A phenylalanine on a loop marked the binding site on the target, a bacterial hydrogenase maturation protease. From there, the site ran across a hydrophobic patch to an acidic edge.

Target sequence: MRLDDFDNDSCLIYGIGNVGRQDDGLGWAFVDWLQALGLCSSSEMQRGYQLLLEDAELISNKKRVLFVDSTKEASVESFTLGRPTPRMDFTFTSHAISIPAIMATCQQCFQRLPEVYVLAIRGYEFGLAMGLTPAAQRNLDGATAHLRGEHWL

Starting minibinder, 69 residues: SDAERKEEVRGWIVVIKLWIAIAARKIKKAERDGDKSDDTQPIIRLYIIIKKQLAELIEQNARNKAEDN

In silico complex, binder last:
């Protein structure tokens, strides 16, 4: 995936997280970085604390969507870039709607689905405070450098 | 399988009913607060579609029950 692939009006870049919880602000920080440098200026940009049900409609008219979020998973040393598949868990009630669930809802309700990518950036501290830890900032910097210098994985 | 397909229809009915309830509450809250911004249009558009989808799923479920007889 290249950032240039998102520089058009049929794309969406969506930063997810809570900026008041330290490294949970990584998704918003990525969008902030794009806007500060004027990158992907043709793309729609969205920020949110968590996915909303209406995001299934929001993405239904897009060609390509990039979700950017933090991850606590220790198996992720810096960041990952992945392509999720639609999946709805019919047997559990959830208050938080996952990316696969939004995709499944989009597909079920609108009979179309954008190309969806997830950039997950490793975070370390999630306490009630503003600002990224230095380690999380380094991971964000690594992800941004990767996306500017490389082709699709 | 055919049984998995029919079970999925029932699952979507349950989920879509939940989505309708959530969307309806969001729309009612927006009307109460006088919010007519572009931020409310996605939930309104979704609400219209999911009500239509529910009707189609209910009809499919009825056909599925008839096939089992």
């Amino acid at each position: 995936m290249r950032l240039d692939d998102f520089d058009n009006d049929s794309c969406l870049i969506y930063g997810i997280g809570n900026v008041g919880r330290q490294d949970d602000g990584l998704g918003w920080a990525f969008v902030d970085w794009l806007q500060a440098l004027g990158l992907c200026s043709s793309s729609e940009m969205q920020r949110g604390y968590q996915l909303l049900l209406e995001d299934a409609e929001l993405i239904s008219n897009k060609k390509r969507v990039l979700f950017v979020d933090s991850t606590k998973e220790a198996s992720v040393e810096s960041f990952t870039l992945g392509r999720p598949t639609p999946r709805m868990d019919f047997t559990f009630t959830s208050h938080a709607i996952s990316i696969p669930a939004i995709m499944a809802t989009c597909q079920q309700c609108f009979q179309r689905l954008p190309e969806v990518y997830v950039l997950a950036i490793r975070g370390y501290e999630f306490g009630l405070a503003m600002g990224l830890t230095p380690a999380a900032q380094r991971n964000l910097d690594g992800a941004t450098a990767h996306l500017r210098g490389e082709h699709w994985l | 399988s055919d049984a998995e397909r029919k079970e999925e229809v029932r699952g979507w009915i349950v989920v879509i009913k939940l989505w309708i309830a959530i969307a309806a509450r969001k729309i009612k809250k927006a009307e109460r607060d006088g919010d007519k911004s572009d931020d409310t249009q996605p939930i309104i558009r979704l609400y219209i579609i999911i009500k239509k989808q529910l009707a189609e799923l209910i009809e499919q479920n009825a056909r599925n029950k008839a096939e089992d007889n």

All structures and outcomes here were computed, reflecting predicted interface quality without experimental support. Each round mutated the parent, the best design up to that point, which stayed in place unless a variant outranked it.

## Round 1: Pro42Thr

Pro42, in the binder's second helix, rested against target Glu54. Pro42Thr was predicted to make a far poorer binder than the parent. No reliable binding pose emerged, so contacts could not explain the loss.

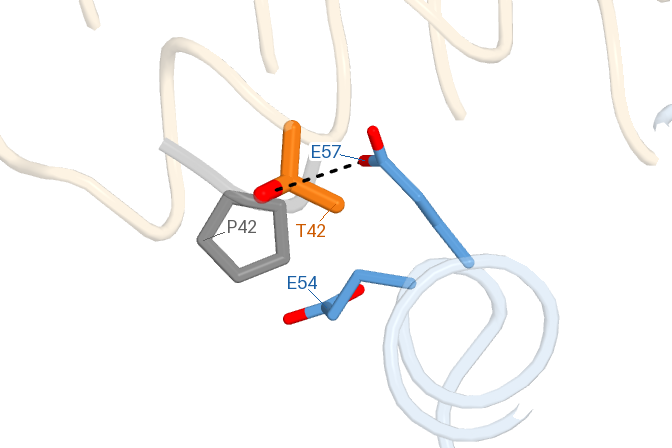
Pro42Thr near target Glu54 and Glu57, with the old side chain gray, the new one orange and target residues blue. The close-ups each come from a single predicted structure, whose polar contacts are dashed; the description keeps to bonds found in a majority of the models.

## Round 2: Arg45Asn

Binder Arg45 lay against target Glu57 and formed a salt bridge with it. Compared with the parent, Arg45Asn showed a large loss of predicted affinity. The variant's placement was uncertain, but a short, neutral asparagine presumably could not replace the charge pair.

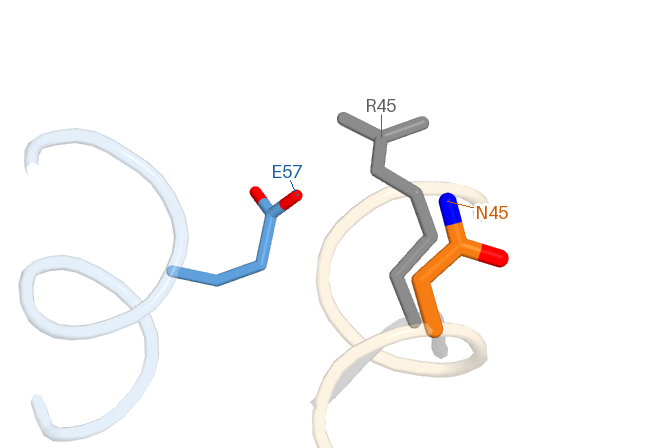
Arg45Asn, overlaid on the parent's pose, near target Glu57.

## Round 3: Trp19Tyr and Gln53Val

Trp19, in the binder's first helix, touched target Leu53 and Ile97, while binder Gln53 hydrogen-bonded to target Gln108. In the model, the variant with Trp19Tyr and Gln53Val seemed to bind far less strongly than the parent. It found no convincing pose; the smaller ring, the missing amide or both could have been responsible.

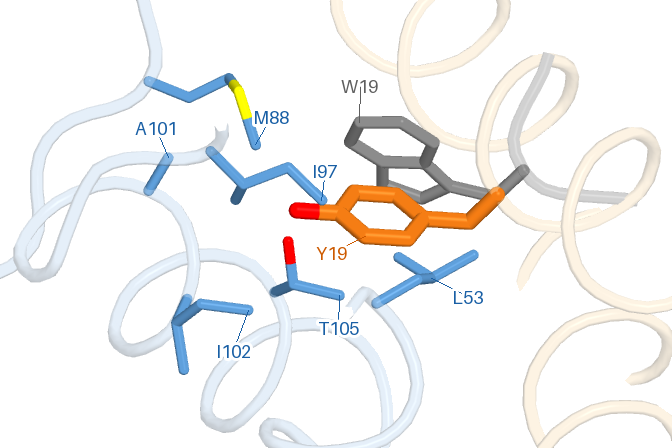
Trp19Tyr, overlaid on the parent's pose, among target residues including Leu53, Ile97 and Thr105.

## Round 4: Trp12Leu and Arg45His

Trp12Leu replaced a binder ring that contacted target Met88, Phe90, Ala104 and Thr105 and hydrogen-bonded to Gln108. Arg45His replaced the partner of target Glu57. The predicted verdict was a large loss. The complex was poorly defined, and the cost could not be divided between the mutations.

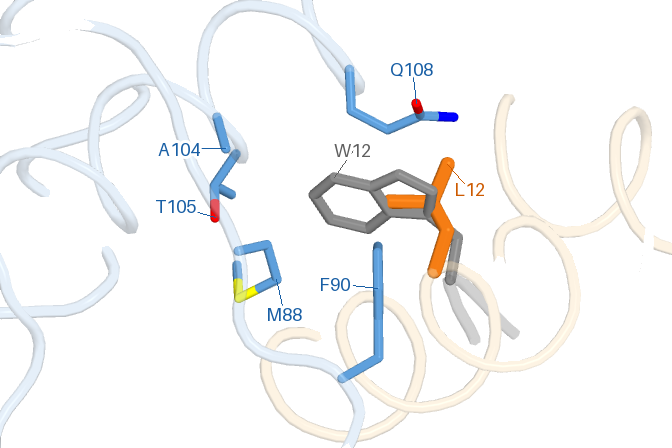
Trp12Leu, overlaid on the parent's pose, with target Met88, Phe90, Ala104, Thr105 and Gln108.

## Round 5: Trp19Phe

Trp19Phe changed only the binder ring lying on target Leu53 and Ile97. The result was expected to be a much poorer binder than the parent. No dependable pose was found, suggesting that an aromatic ring alone could not substitute for tryptophan's size and polar NH.

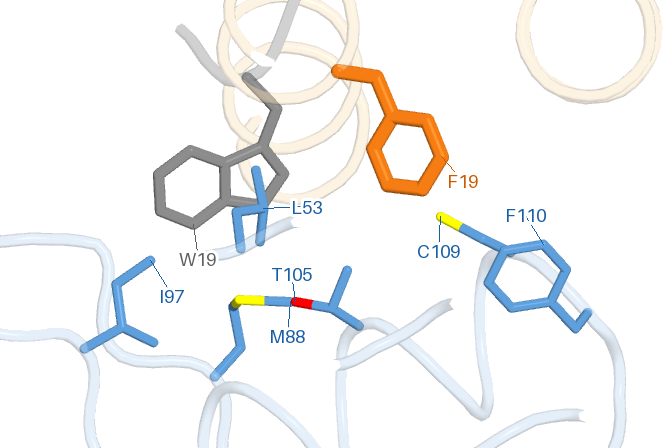
Trp19Phe among target residues including Leu53, Ile97 and Phe110.

## Round 6: Trp12Asp and Ile43Leu

Binder Trp12 spanned the target surface between Phe90 and Gln108, and binder Ile43 touched target Glu54. With Trp12Asp and Ile43Leu, computed affinity fell far below the parent's. The pose was unresolved. A small acid probably suited that largely nonpolar surface badly, though Ile43Leu may have contributed.

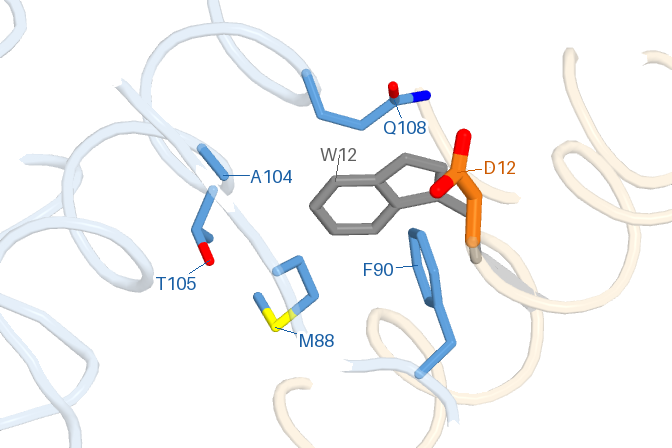
Trp12Asp, overlaid on the parent's pose, facing target residues including Met88, Phe90 and Gln108.

## Round 7: Trp19Tyr

Tyrosine again replaced the binder tryptophan on target Leu53 and Ile97, this time alone. The variant appeared in the model to bind less strongly than the parent, and lacked a trustworthy pose. The loss was milder than with phenylalanine, perhaps because tyrosine kept a hydrogen-bond donor. It was also milder than in round 3, implying that Gln53Val had added harm there.

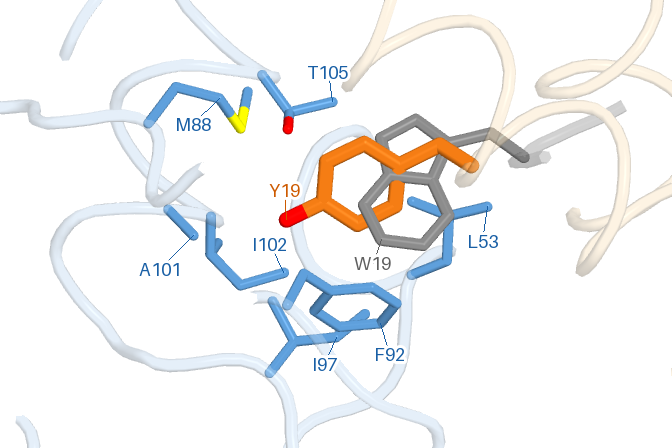
Trp19Tyr among target residues including Leu53, Phe92, Ile97 and Thr105.

## Round 8: Pro42Tyr and Leu46Ala

Pro42Tyr enlarged the binder residue beside target Glu54, while Leu46Ala trimmed one touching target Leu53 and Phe110. The computed verdict was a heavy loss. No clear pose emerged; lost hydrophobic packing was a plausible cause, but so was the bulky tyrosine.

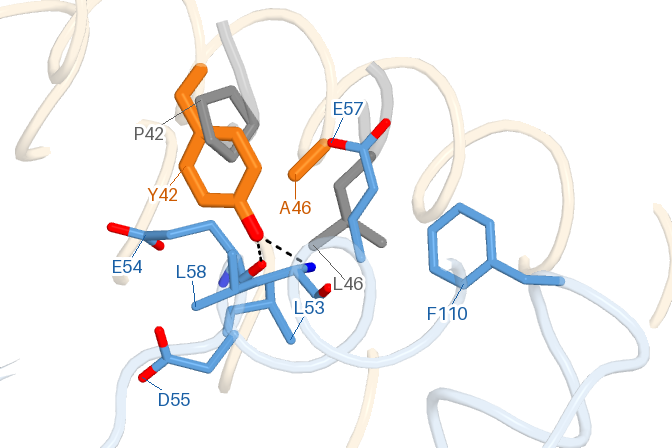
Pro42Tyr and Leu46Ala near target residues including Leu53, Glu54 and Phe110.

## Round 9: Arg45Tyr

Arg45Tyr put an aromatic ring in place of the binder arginine paired with target Glu57. It was predicted to give a far weaker binder than the parent, and could not be placed reliably. Small and large neutral replacements had now fared alike, pointing to a need for the positive charge.

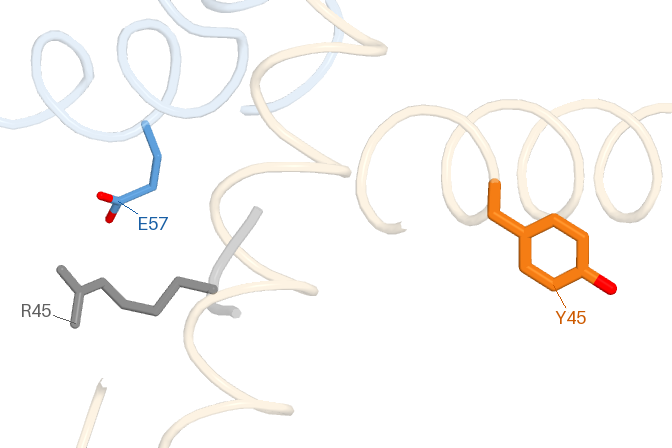
Arg45Tyr, overlaid on the parent's pose, beside target Glu57.

## Round 10: Pro42Arg and Gln53Arg

Binder Pro42 touched target Glu54, and binder Gln53 hydrogen-bonded to target Gln108. Relative to the parent, the binder carrying Pro42Arg and Gln53Arg showed a large gain in predicted affinity, and it became the new parent.

Arg42 formed a salt bridge with target Glu44 and lay along Glu54, Glu57 and Leu58, while Arg53 hydrogen-bonded to the backbone of target Gln108. Binder Ile43 also reached target Leu53, although binder Asp39 now sat near the like charges of target Glu54 and Asp55. A long cation probably suited the acidic edge, but neither arginine was tested alone.

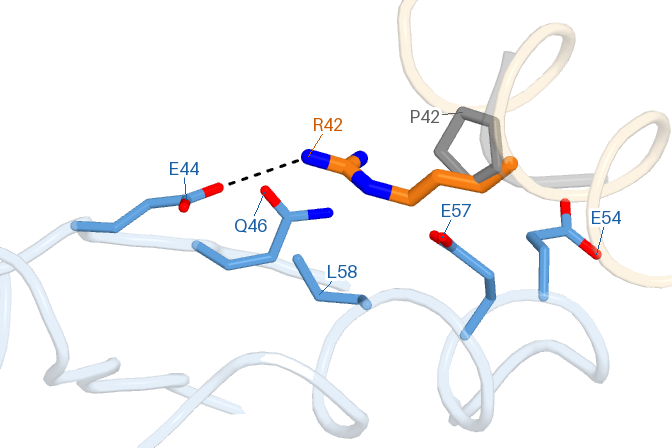
Pro42Arg with target Glu44, Gln46, Glu54, Glu57 and Leu58.

## Round 11: Trp12Asn and Asp39Ser

Trp12Asn replaced the binder's broad ring between target Phe90 and Gln108, and Asp39Ser removed its acid near target Glu54 and Asp55. The modelled variant seemed to bind less strongly than the parent.

Ser39 hydrogen-bonded to target Glu54, but Asn12 retained only target Met88, and binder Arg42 lost its salt bridge. New packing by binder Leu18 and Trp19 apparently did not compensate.

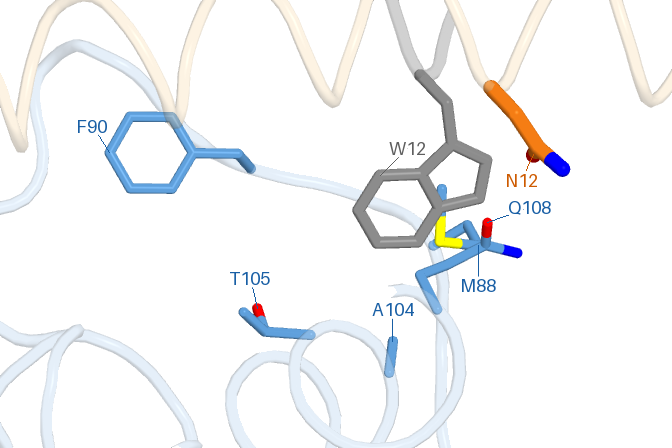
Trp12Asn with target Met88, Phe90, Ala104, Thr105 and Gln108.

## Round 12: Ile49Phe

Binder Ile49 nestled against target Cys109 and Phe110. For Ile49Phe, the predicted verdict was a large loss. The ring kept Phe110 but gave up Cys109, which binder Ile50 now contacted. A flat, bulky ring probably fitted this spot less well than a branched chain.

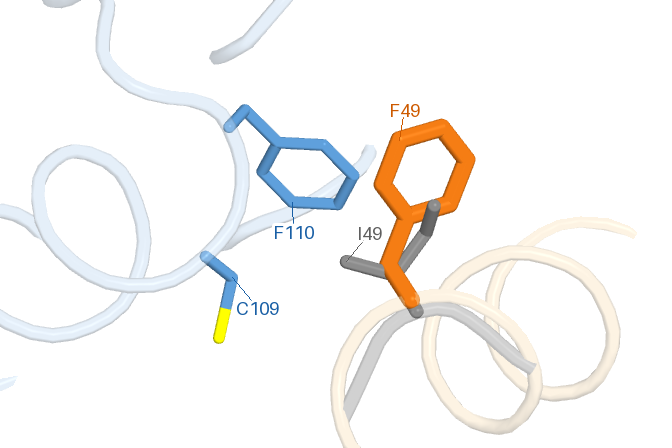
Ile49Phe beside target Cys109 and Phe110.

## Round 13: Glu8Gly

Binder Glu8 had touched target Phe90 at the start but made no consistent contact in this parent. Glu8Gly was predicted to bind on par with the parent and was not kept. Glycine only grazed Phe90, consistent with a peripheral position.

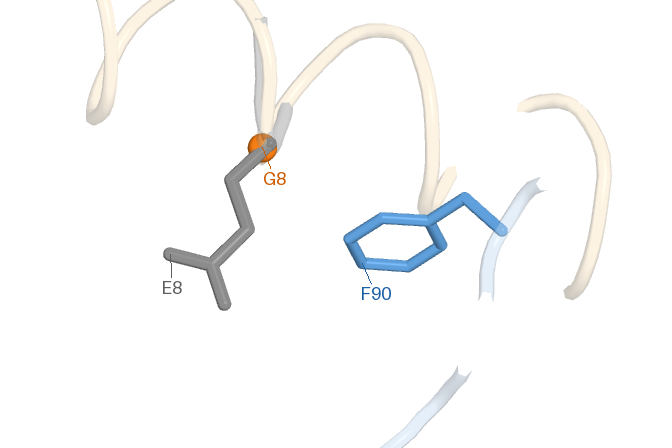
Glu8Gly near target Phe90.

## Round 14: Trp19Gln and Ile43Glu

Binder Trp19 lay on target Leu53 and Ile97 and, in this parent, hydrogen-bonded to Thr105. Binder Ile43 touched target Leu53 and Glu54. Against the parent, Trp19Gln with Ile43Glu showed a steep drop in computed affinity. No credible pose remained. Both mutations removed hydrophobic surface, and target Glu54 may have repelled the new acid.

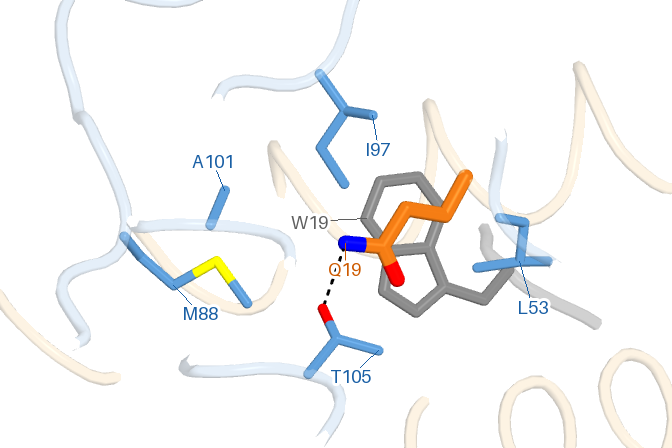
Trp19Gln with target Leu53, Met88, Ile97, Ala101 and Thr105.

## Round 15: Lys26Gln and Arg53Gln

Lys26Gln neutralized a binder lysine salt-bridged to target Glu54, and Arg53Gln reverted the arginine bonded to the backbone of target Gln108. In the prediction, this variant appeared to bind far more weakly than the parent.

Gln53 still hydrogen-bonded to target Gln108 and also touched Cys109, but Gln26 hardly reached target Glu54, and binder Ile22 left target Leu53. The broken salt bridge was a plausible cause, though the reversion could have shared the blame.

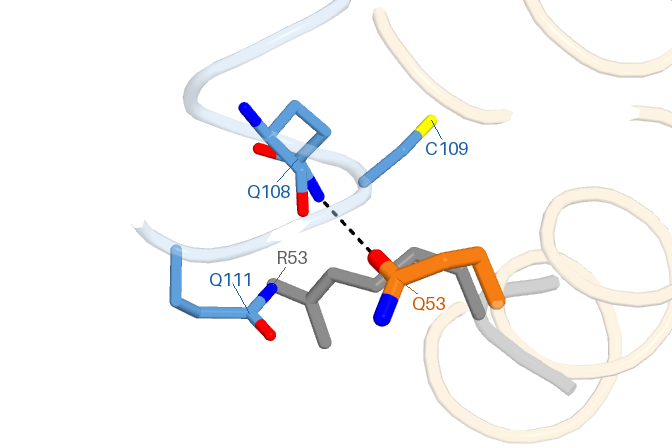
Arg53Gln with target Gln108, Cys109 and Gln111.

## Round 16: Glu8Ile and Ile58Glu

Glu8Ile and Ile58Glu changed two binder residues without persistent target contacts. The computed verdict was neutral, and the parent stayed. Ile8 merely brushed target Phe90 and Glu58 made no lasting contact, which probably explained the tolerance.

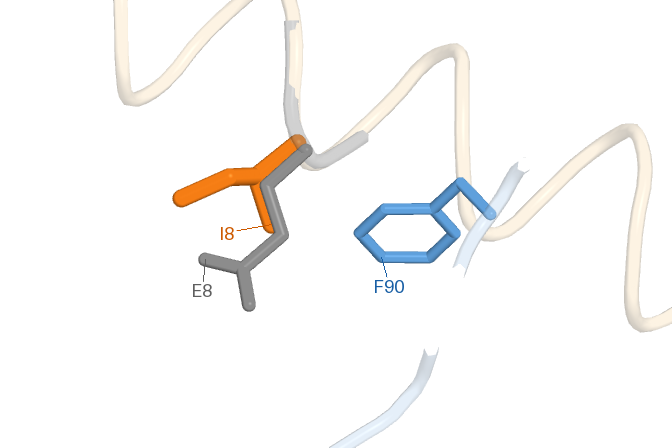
Glu8Ile near target Phe90.

## Round 17: Leu46Phe and Arg53Tyr

Binder Leu46 sat among target Leu53, Cys109 and Phe110, and binder Arg53 held the backbone of target Gln108. Leu46Phe with Arg53Tyr was predicted to make a much poorer binder than the parent.

Phe46 spread onto target Glu54, Glu57 and Thr105 but left Cys109, while Tyr53 hydrogen-bonded to target Gln108 and touched Cys109. Binder Val15 lost target Met88. These contacts did not clearly explain the loss, though the added rings may have shifted the fit.

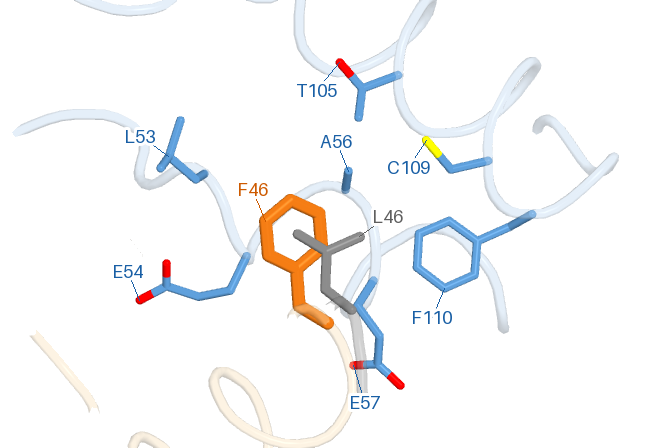
Leu46Phe among target residues including Leu53, Glu54, Glu57, Cys109 and Phe110.

## Round 18: Ile50Met

Binder Ile50 only skimmed target Cys109. Compared with the parent, Ile50Met showed a gain in predicted affinity and was carried forward. Methionine touched Cys109 just as lightly, but binder Trp12 recovered its hydrogen bond to target Gln108. Direct contacts did not explain the gain; the flexible chain may have let the helices settle better.

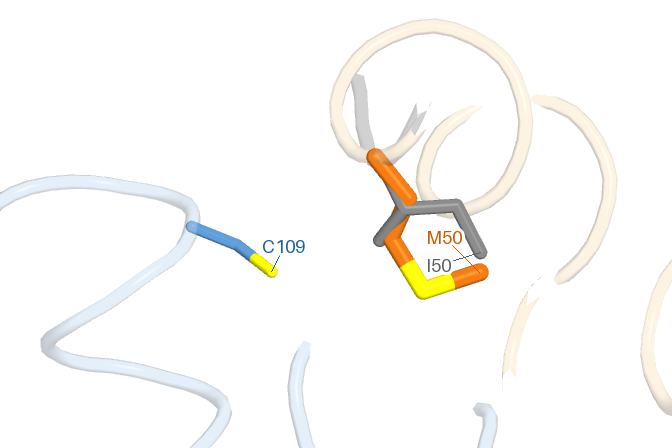
Ile50Met beside target Cys109.

## Round 19: Leu46Ala and Leu57Asp

Leu46Ala shortened the binder residue on target Leu53, Cys109 and Phe110, while Leu57Asp changed one in faint contact with target Gln108. The modelled variant seemed to bind far less strongly than the parent.

Ala46 scarcely reached target Glu57 and Phe110, Asp57 stayed marginal, and both binder tryptophans lost their hydrogen bonds to the target. As in round 8, lost leucine packing was a likely contributor, but Leu46Ala was never tested alone.

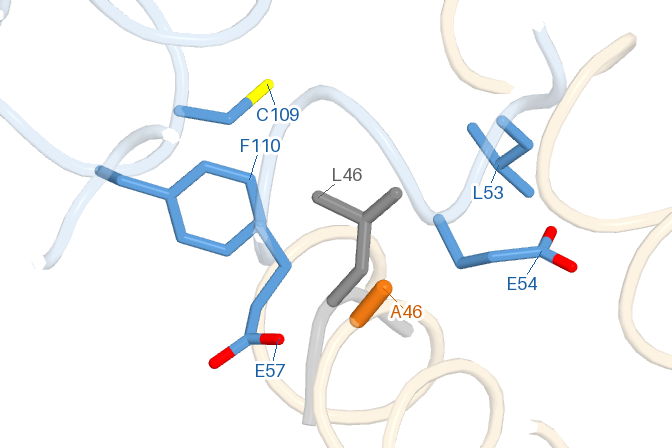
Leu46Ala with target Leu53, Glu54, Glu57, Cys109 and Phe110.

## What the predictions favored

The best design carried Pro42Arg, Ile50Met and Gln53Arg. It ranked far above the start, with a confidently predicted interface.

Final sequence: SDAERKEEVRGWIVVIKLWIAIAARKIKKAERDGDKSDDTQRIIRLYIIMKKRLAELIEQNARNKAEDN

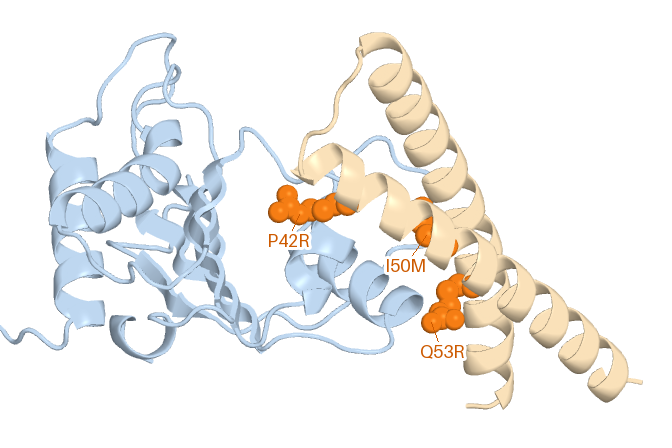
The final complex, with the target pale blue, the binder pale orange and side chains differing from the start as orange spheres.

On the binder's first helix, the predictions favored two tryptophans, each combining broad packing with a hydrogen bond. Trp12 covered target Met88 and Phe90 and bonded to Gln108, while Trp19 covered target Leu53 and Ile97 and bonded to Thr105. On the second helix, they favored medium-sized aliphatic chains, Leu46 and Ile49, against target Cys109 and Phe110, with Met50 alongside and Ile43 on target Leu53.

Around this core, they favored positive charges: binder Lys26, Arg42 and Arg45 paired with target Glu54, Glu44 and Glu57, respectively. Binder Arg53 supplied a hydrogen bond to the target backbone, at Cys109 in the final model.

Binder positions 8 and 58 tolerated the mutations tried. Although several lessons rested on paired mutations, the predictions argued against shrinking either tryptophan, removing the positive charge at 26 or 45, placing an acid at 43, truncating Leu46, or putting an aromatic ring at 46 or 49.